Mutational analysis of a minibinder against HypC

The target was HypC, a small bacterial hydrogenase maturation factor. The binding site spanned its N-terminus, several strands and loops, and one face of a helix.

Target sequence: MCLGIPGRIVTIDDVEKKLATVDVSGVKRQVNVACVVNDAHPIESCVGDWVLIHVGFAMSRIDEAEAAETLKILNELGEAQAEIEAMRLSGAI

Starting 94-residue minibinder: GLKKLIKEIIKEIKRILKEKLGIKEPSIKIKKPEYEGRKPTIINIKGFDKKKKRYIRVGVLIEVIDGYYYIDIFVLIKGPKFEYIQFDIVIPIQ

Backbone model:
Amino acid sequence: MCLGIPGRIVTIDDVEKKLATVDVSGVKRQVNVACVVNDAHPIESCVGDWVLIHVGFAMSRIDEAEAAETLKILNELGEAQAEIEAMRLSGAI
Amino acid sequence: GLKKLIKEIIKEIKRILKEKLGIKEPSIKIKKPEYEGRKPTIINIKGFDKKKKRYIRVGVLIEVIDGYYYIDIFVLIKGPKFEYIQFDIVIPIQ
Repeated sequence: MCLGIPGRIVTIDDVEKKLATVDVSGVKRQVNVACVVNDAHPIESCVGDWVLIHVGFAMSRIDEAEAAETLKILNELGEAQAEIEAMRLSGAI
Repeated sequence: GLKKLIKEIIKEIKRILKEKLGIKEPSIKIKKPEYEGRKPTIINIKGFDKKKKRYIRVGVLIEVIDGYYYIDIFVLIKGPKFEYIQFDIVIPIQ
């Protein structure tokens, strides 16, 4: 599954390698956060940040509203897919 | 190669942002992190659509796997409505 999923940085695991643990809907995973670190926003400042995660990388820093709306949409897409599959399997199709 | 593909992707996204959303000078940042033997190119493009009062964020991840470019594109639009769009493109190298 290659989705961009919001998560919140909860710990910094390796400053030099730019690795952090991110909480994704209660599931923790290590990601590379190099893309959201710069001189104005060093890795030590990233705990608590929301990020969009894709294939083990934090793609960008997002705000809490963006994270919530994205998660809402991703949940609706999962529900939409399940509904379509149910229709297909019902024999009415 | 990869550098040419990156330039073409940025050019096309900038064209769409300008023509469809009126965004003329988006912010563009490119990073090439390395993690567990993987070295993707990550492109972040941000802009503001003054006409519809919307902030646009485009994220692109490019990986080279087994003779193909795998290109994942994420678009977040923050305005009166929030929109999330994702699509993937696979291109053979050559």

All structures and effects on binding were computed predictions, not measurements. Each variant was built on and compared with the current lead, initially the starting design.

The L76R variant was predicted to bind much more weakly. In binder strand 4, L76 had grazed target L52, I62, E66 and T70. A long, charged arginine may fit poorly in this partly hydrophobic spot, but the variant could not be placed reliably on the target.

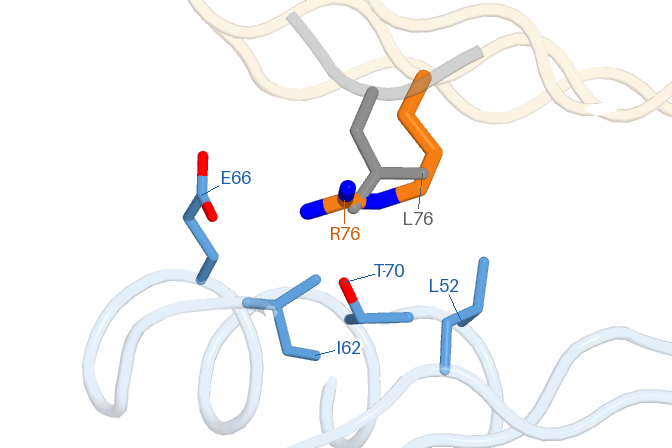
L76R near target L52, I62, E66 and T70, with the old side chain gray, the new one orange and target residues blue. Dashes in these pictures mark polar contacts in a single prediction; some don't hold up in repeat predictions, and the text doesn't count them.

N44W made the binder far less sticky in the model. In binder strand 2, N44 had hydrogen-bonded to the backbone of target M59. No dependable binding arrangement emerged with tryptophan, which was probably too bulky for this polar contact.

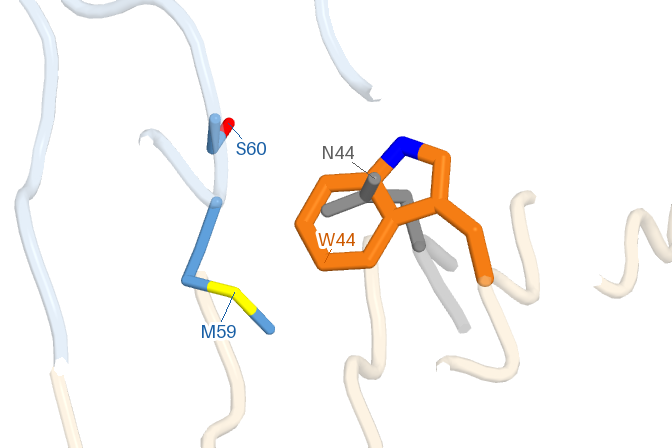
N44W beside target M59 and S60.

With Q86G, predicted binding was weaker than in the current lead. In binder strand 5, Q86 had hydrogen-bonded to the backbone of target C2 and rested against target L3. Glycine only skimmed these residues, suggesting that a side chain helps hold the target's N-terminus.

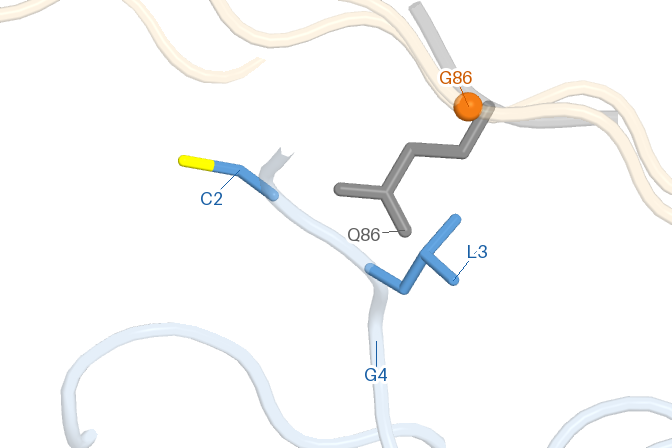
Q86G beside target C2, L3 and G4.

Y55E+I56V reduced modelled binding. Neither position in binder strand 3 had made a stable target contact. The new glutamate lay near target E66, and binder R57 lost its packing with target I62. Repulsion between like charges is a plausible cause, although the mutations were not separated.

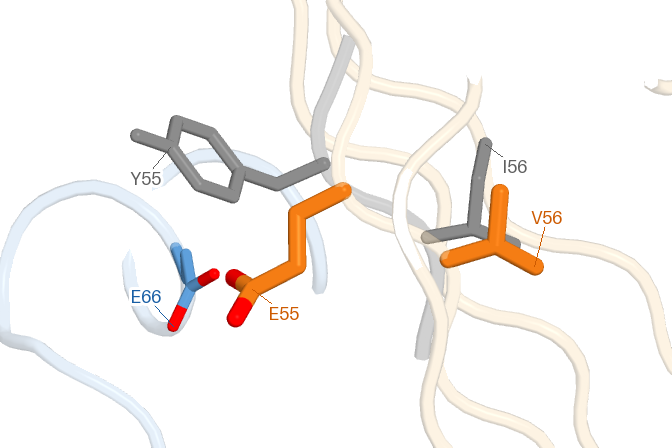
Y55E+I56V with target E66.

Following P40V+G59L, the complex showed improved predicted binding. Valine in the binder loop lay against target F57, as proline had. In strand 3, glycine had scarcely reached target M59, whereas leucine packed against target M59 and S60. Binder N44 and R57 gained hydrogen bonds to target S60, while binder R38 lost contact with target F57. Leucine may have filled a gap, but neither mutation was tested alone. This variant became the current lead.

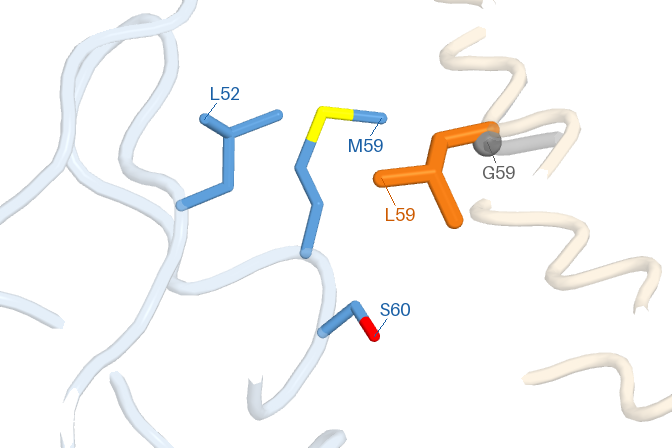
G59L among target L52, M59 and S60.

When I42L+R57Y was tried, computed binding dropped sharply. Leucine in binder strand 2 kept isoleucine's contacts with target C35, F57 and M59. In strand 3, R57 had formed a salt bridge with target E66, hydrogen bonds with target S60 and the R61 backbone, and packing with target I62. Tyrosine merely brushed target S60. Losing this network probably mattered, though I42L may have contributed.

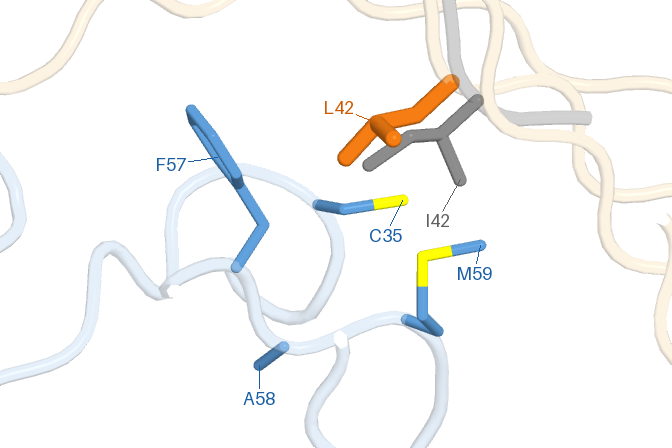
I42L among target C35, F57, A58 and M59.

Overall, L61F+L76R was predicted to bind more weakly. Phenylalanine in binder strand 3 added contact with target F57, and the new arginine formed a salt bridge with target E66. However, binder R57 lost its hold on target S60, R61 and I62, so the added charge pair may have come at the expense of an existing network.

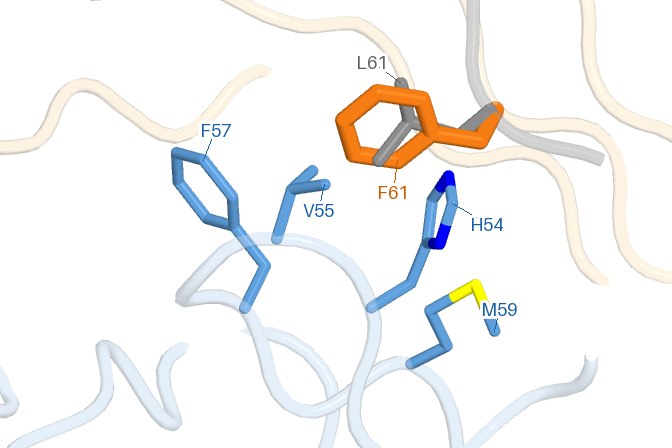
L61F among target H54, V55, F57 and M59.

Y84L left the binder with much lower predicted affinity. From binder strand 5, tyrosine had linked two parts of the target, hydrogen-bonding to its G4 backbone and lying against its helix at T70, I73 and L74. Leucine, shorter and without a hydroxyl, lost the bond and hardly reached the helix, which likely explains the decline.

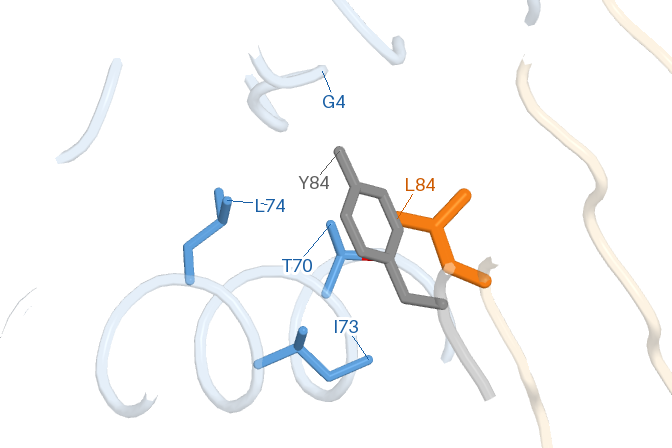
Y84L with target G4, T70, I73 and L74.

In the L59N variant, modelled binding was about as strong as in the current lead. Asparagine still packed against target M59 and formed a hydrogen bond to target S60, while binder N44 and R57 lost theirs to that serine. The exchange appeared to balance out, and leucine was retained.

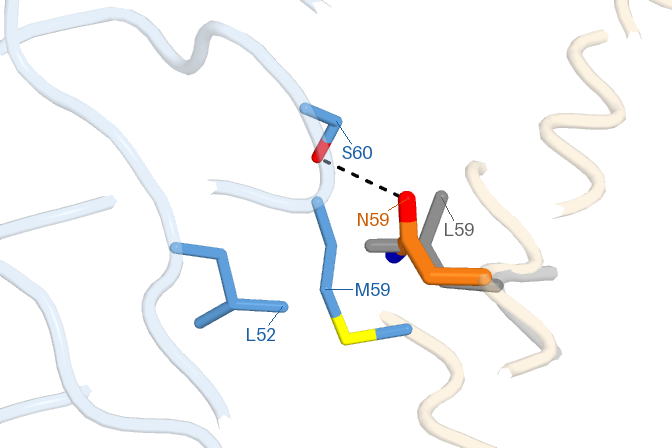
L59N among target L52, M59 and S60.

Y35A+I42L greatly reduced predicted binding. From a binder loop, Y35 had covered target L19, N32 and F57 and hydrogen-bonded to target Q30. Alanine reached neither target L19 nor Q30, and binder L42 here lost contact with target F57. Either change could have contributed, particularly as both variants containing I42L fared badly.

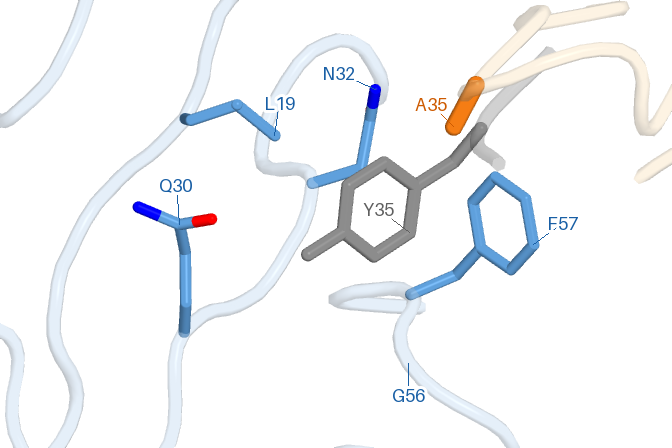
Y35A with target L19, Q30, N32 and F57.

Following L61F alone, computed binding was essentially unchanged. Phenylalanine kept leucine's contacts with target H54, V55 and M59 and added target F57, while binder R38 lost its packing with target V55. The patch seemed to accept either hydrophobic side chain, and the mutation was not carried forward.

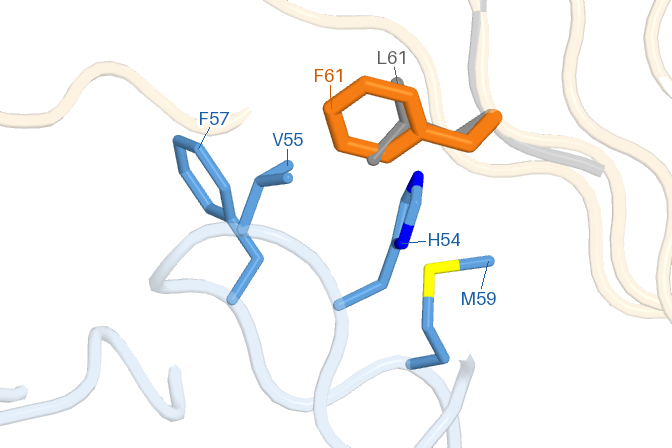
L61F with target H54, V55, F57 and M59.

When L76R was tried alone on the current lead, predicted binding fell steeply. As in the starting design, replacing the leucine near target L52, I62, E66 and T70 left no reliably modelled complex. The milder loss with L61F+L76R suggests that the cost of arginine depended on its surroundings.

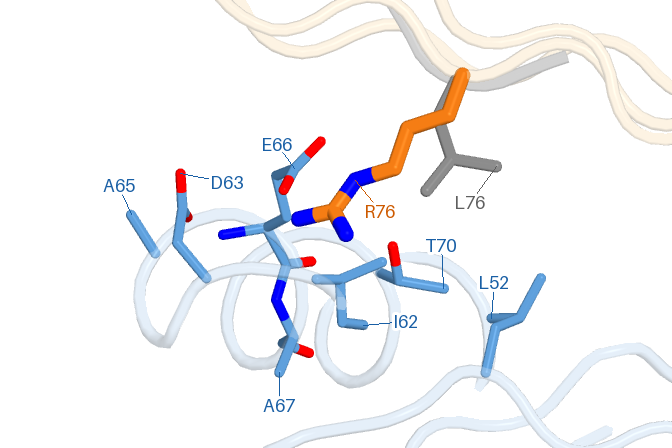
L76R laid onto the earlier design's pose, near target L52, I62, E66 and T70.

The K31Y variant was predicted to bind more strongly. In binder strand 1, lysine had hydrogen-bonded to the backbone of target A34 and touched target C35. Tyrosine kept only the latter contact. An aromatic ring may cover the cysteine better than a flexible, charged chain, but the contacts alone do not explain the gain. This variant became the current lead, retaining P40V+G59L.

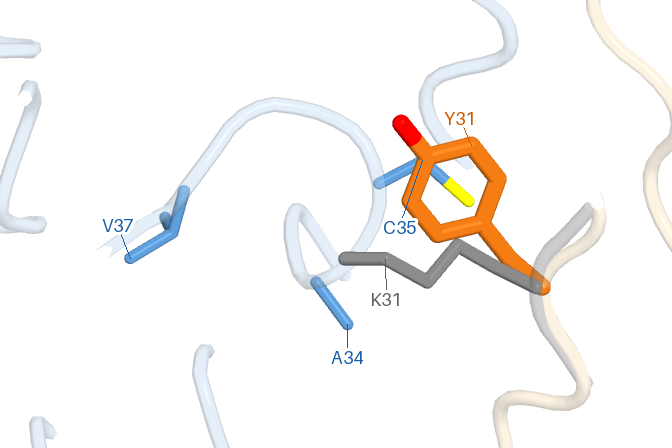
K31Y beside target A34, C35 and V37.

L61F+Y84L loosened the binder's predicted grip. Phenylalanine again reached target F57, while leucine lost tyrosine's bond to the target G4 backbone and most of its helix contact. Binder Q86 picked up a hydrogen bond to that backbone, apparently without making up for the tyrosine.

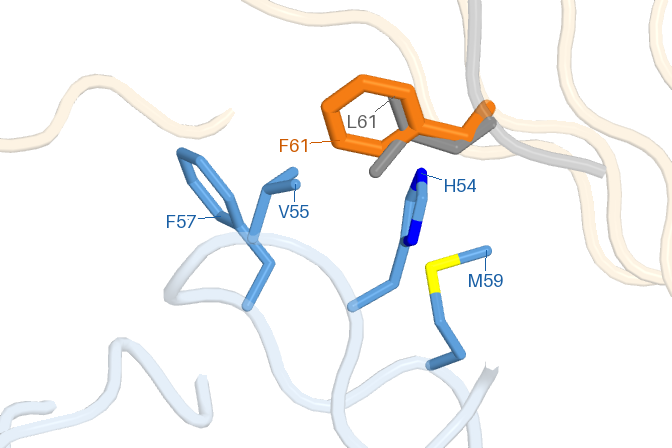
L61F beside target H54, V55, F57 and M59.

With L59N+Y84L, modelled binding was far weaker than in the current lead. Asparagine again replaced binder N44 and R57 as the hydrogen-bond partner of target S60, and leucine only grazed target T70. Since L59N had been neutral in the previous lead, the missing tyrosine was the likelier cause.

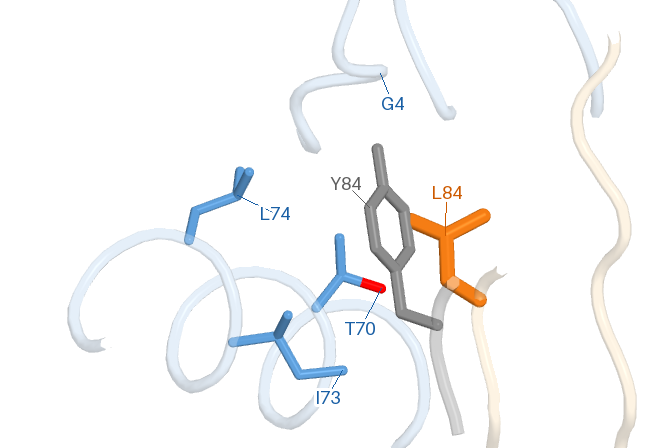
Y84L near target G4, T70, I73 and L74.

Y84L alone also greatly reduced the current lead's predicted binding. Packing against the target helix largely vanished, and new bonds from binder K78 to target E66 and binder Q86 to target G4 did not compensate. The loss had been smaller alongside L61F, for reasons the contacts leave unclear.

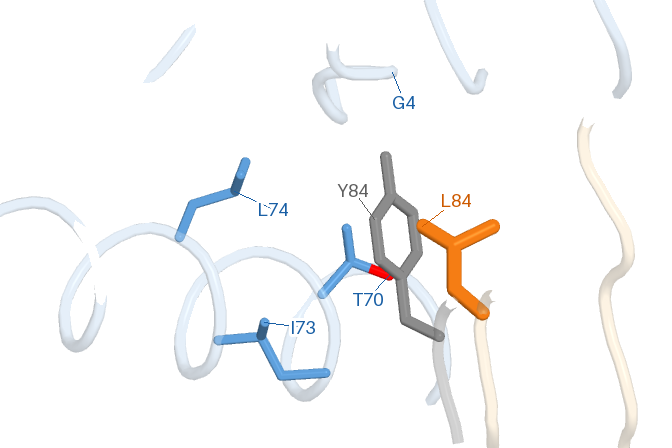
Y84L beside target G4, T70, I73 and L74.

Following Y35L+L61F, the complex showed impaired binding in the model. Binder L35 lay against target G56 and F57, giving up tyrosine's contacts with target L19, Q30 and N32. Phenylalanine made its usual contacts and had been neutral alone, which points to the loop mutation.

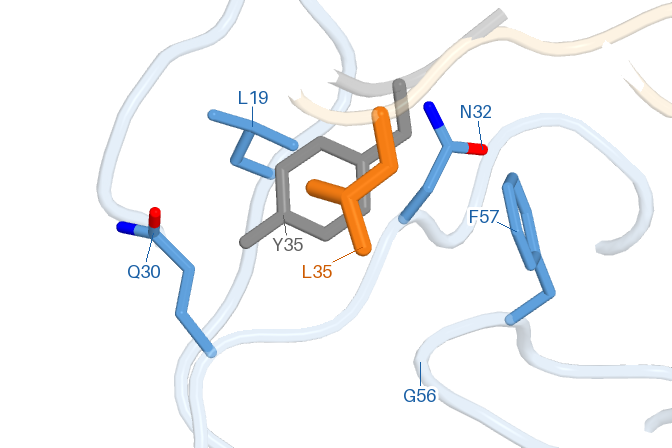
Y35L with target L19, Q30, N32, G56 and F57.

When Y35L+L59N was tried, computed binding dropped. Leucine again settled against target G56 and F57, while asparagine contacted only target M59. In both Y35L variants, a new backbone hydrogen bond joined binder E34 and target N32, but it seemed insufficient to replace tyrosine's reach and hydroxyl.

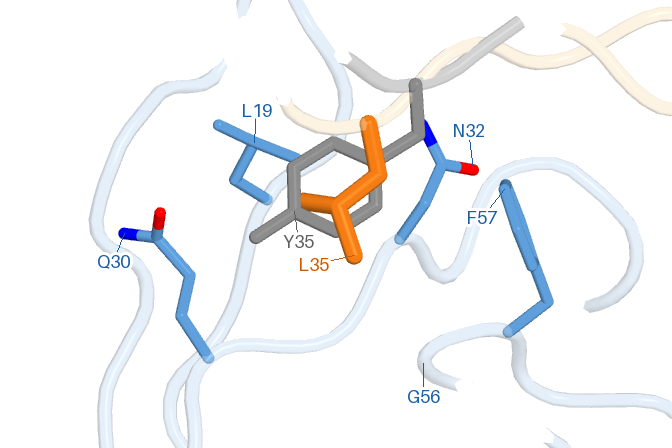
Y35L near target L19, Q30, N32, G56 and F57.

The best design was K31Y+P40V+G59L. It was predicted to bind far better than the starting design, with a confidently modelled interface.

Final sequence: GLKKLIKEIIKEIKRILKEKLGIKEPSIKIYKPEYEGRKVTIINIKGFDKKKKRYIRVLVLIEVIDGYYYIDIFVLIKGPKFEYIQFDIVIPIQ

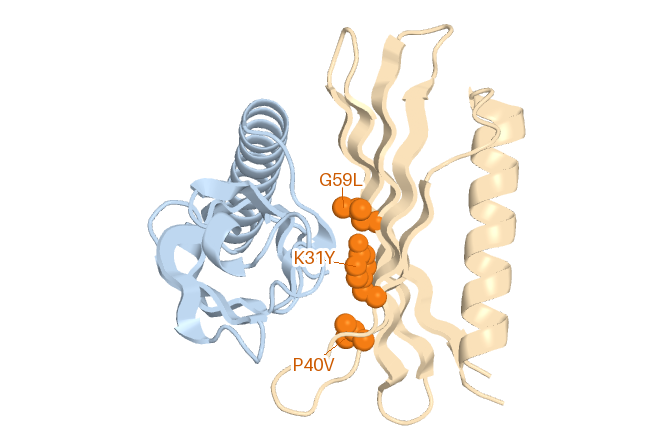
The final complex, with the target pale blue, the binder pale orange and the side chains of K31Y+P40V+G59L as orange spheres.

The predictions favor hydrophobic cover over target C35, V55, F57 and M59, supplied by binder Y31, P33, V40, I42, L59 and L61. Binder position 59 also tolerated asparagine, and position 61 phenylalanine. Tyrosine is favored at binder positions 35 and 84, where it combined broad packing with a hydrogen bond. Polar anchors came from binder N44 and R57 around target S60 to E66, and from binder Q86 at the target's N-terminus. Binder D72, F74, K78 and F82 also contacted the target but were not varied.

The predictions disfavor shrinking binder Y35, Y84 or Q86, placing tryptophan at position 44, or placing arginine at position 76. On evidence from paired mutations only, they also argue against I42L, R57Y and added negative charge near target E66.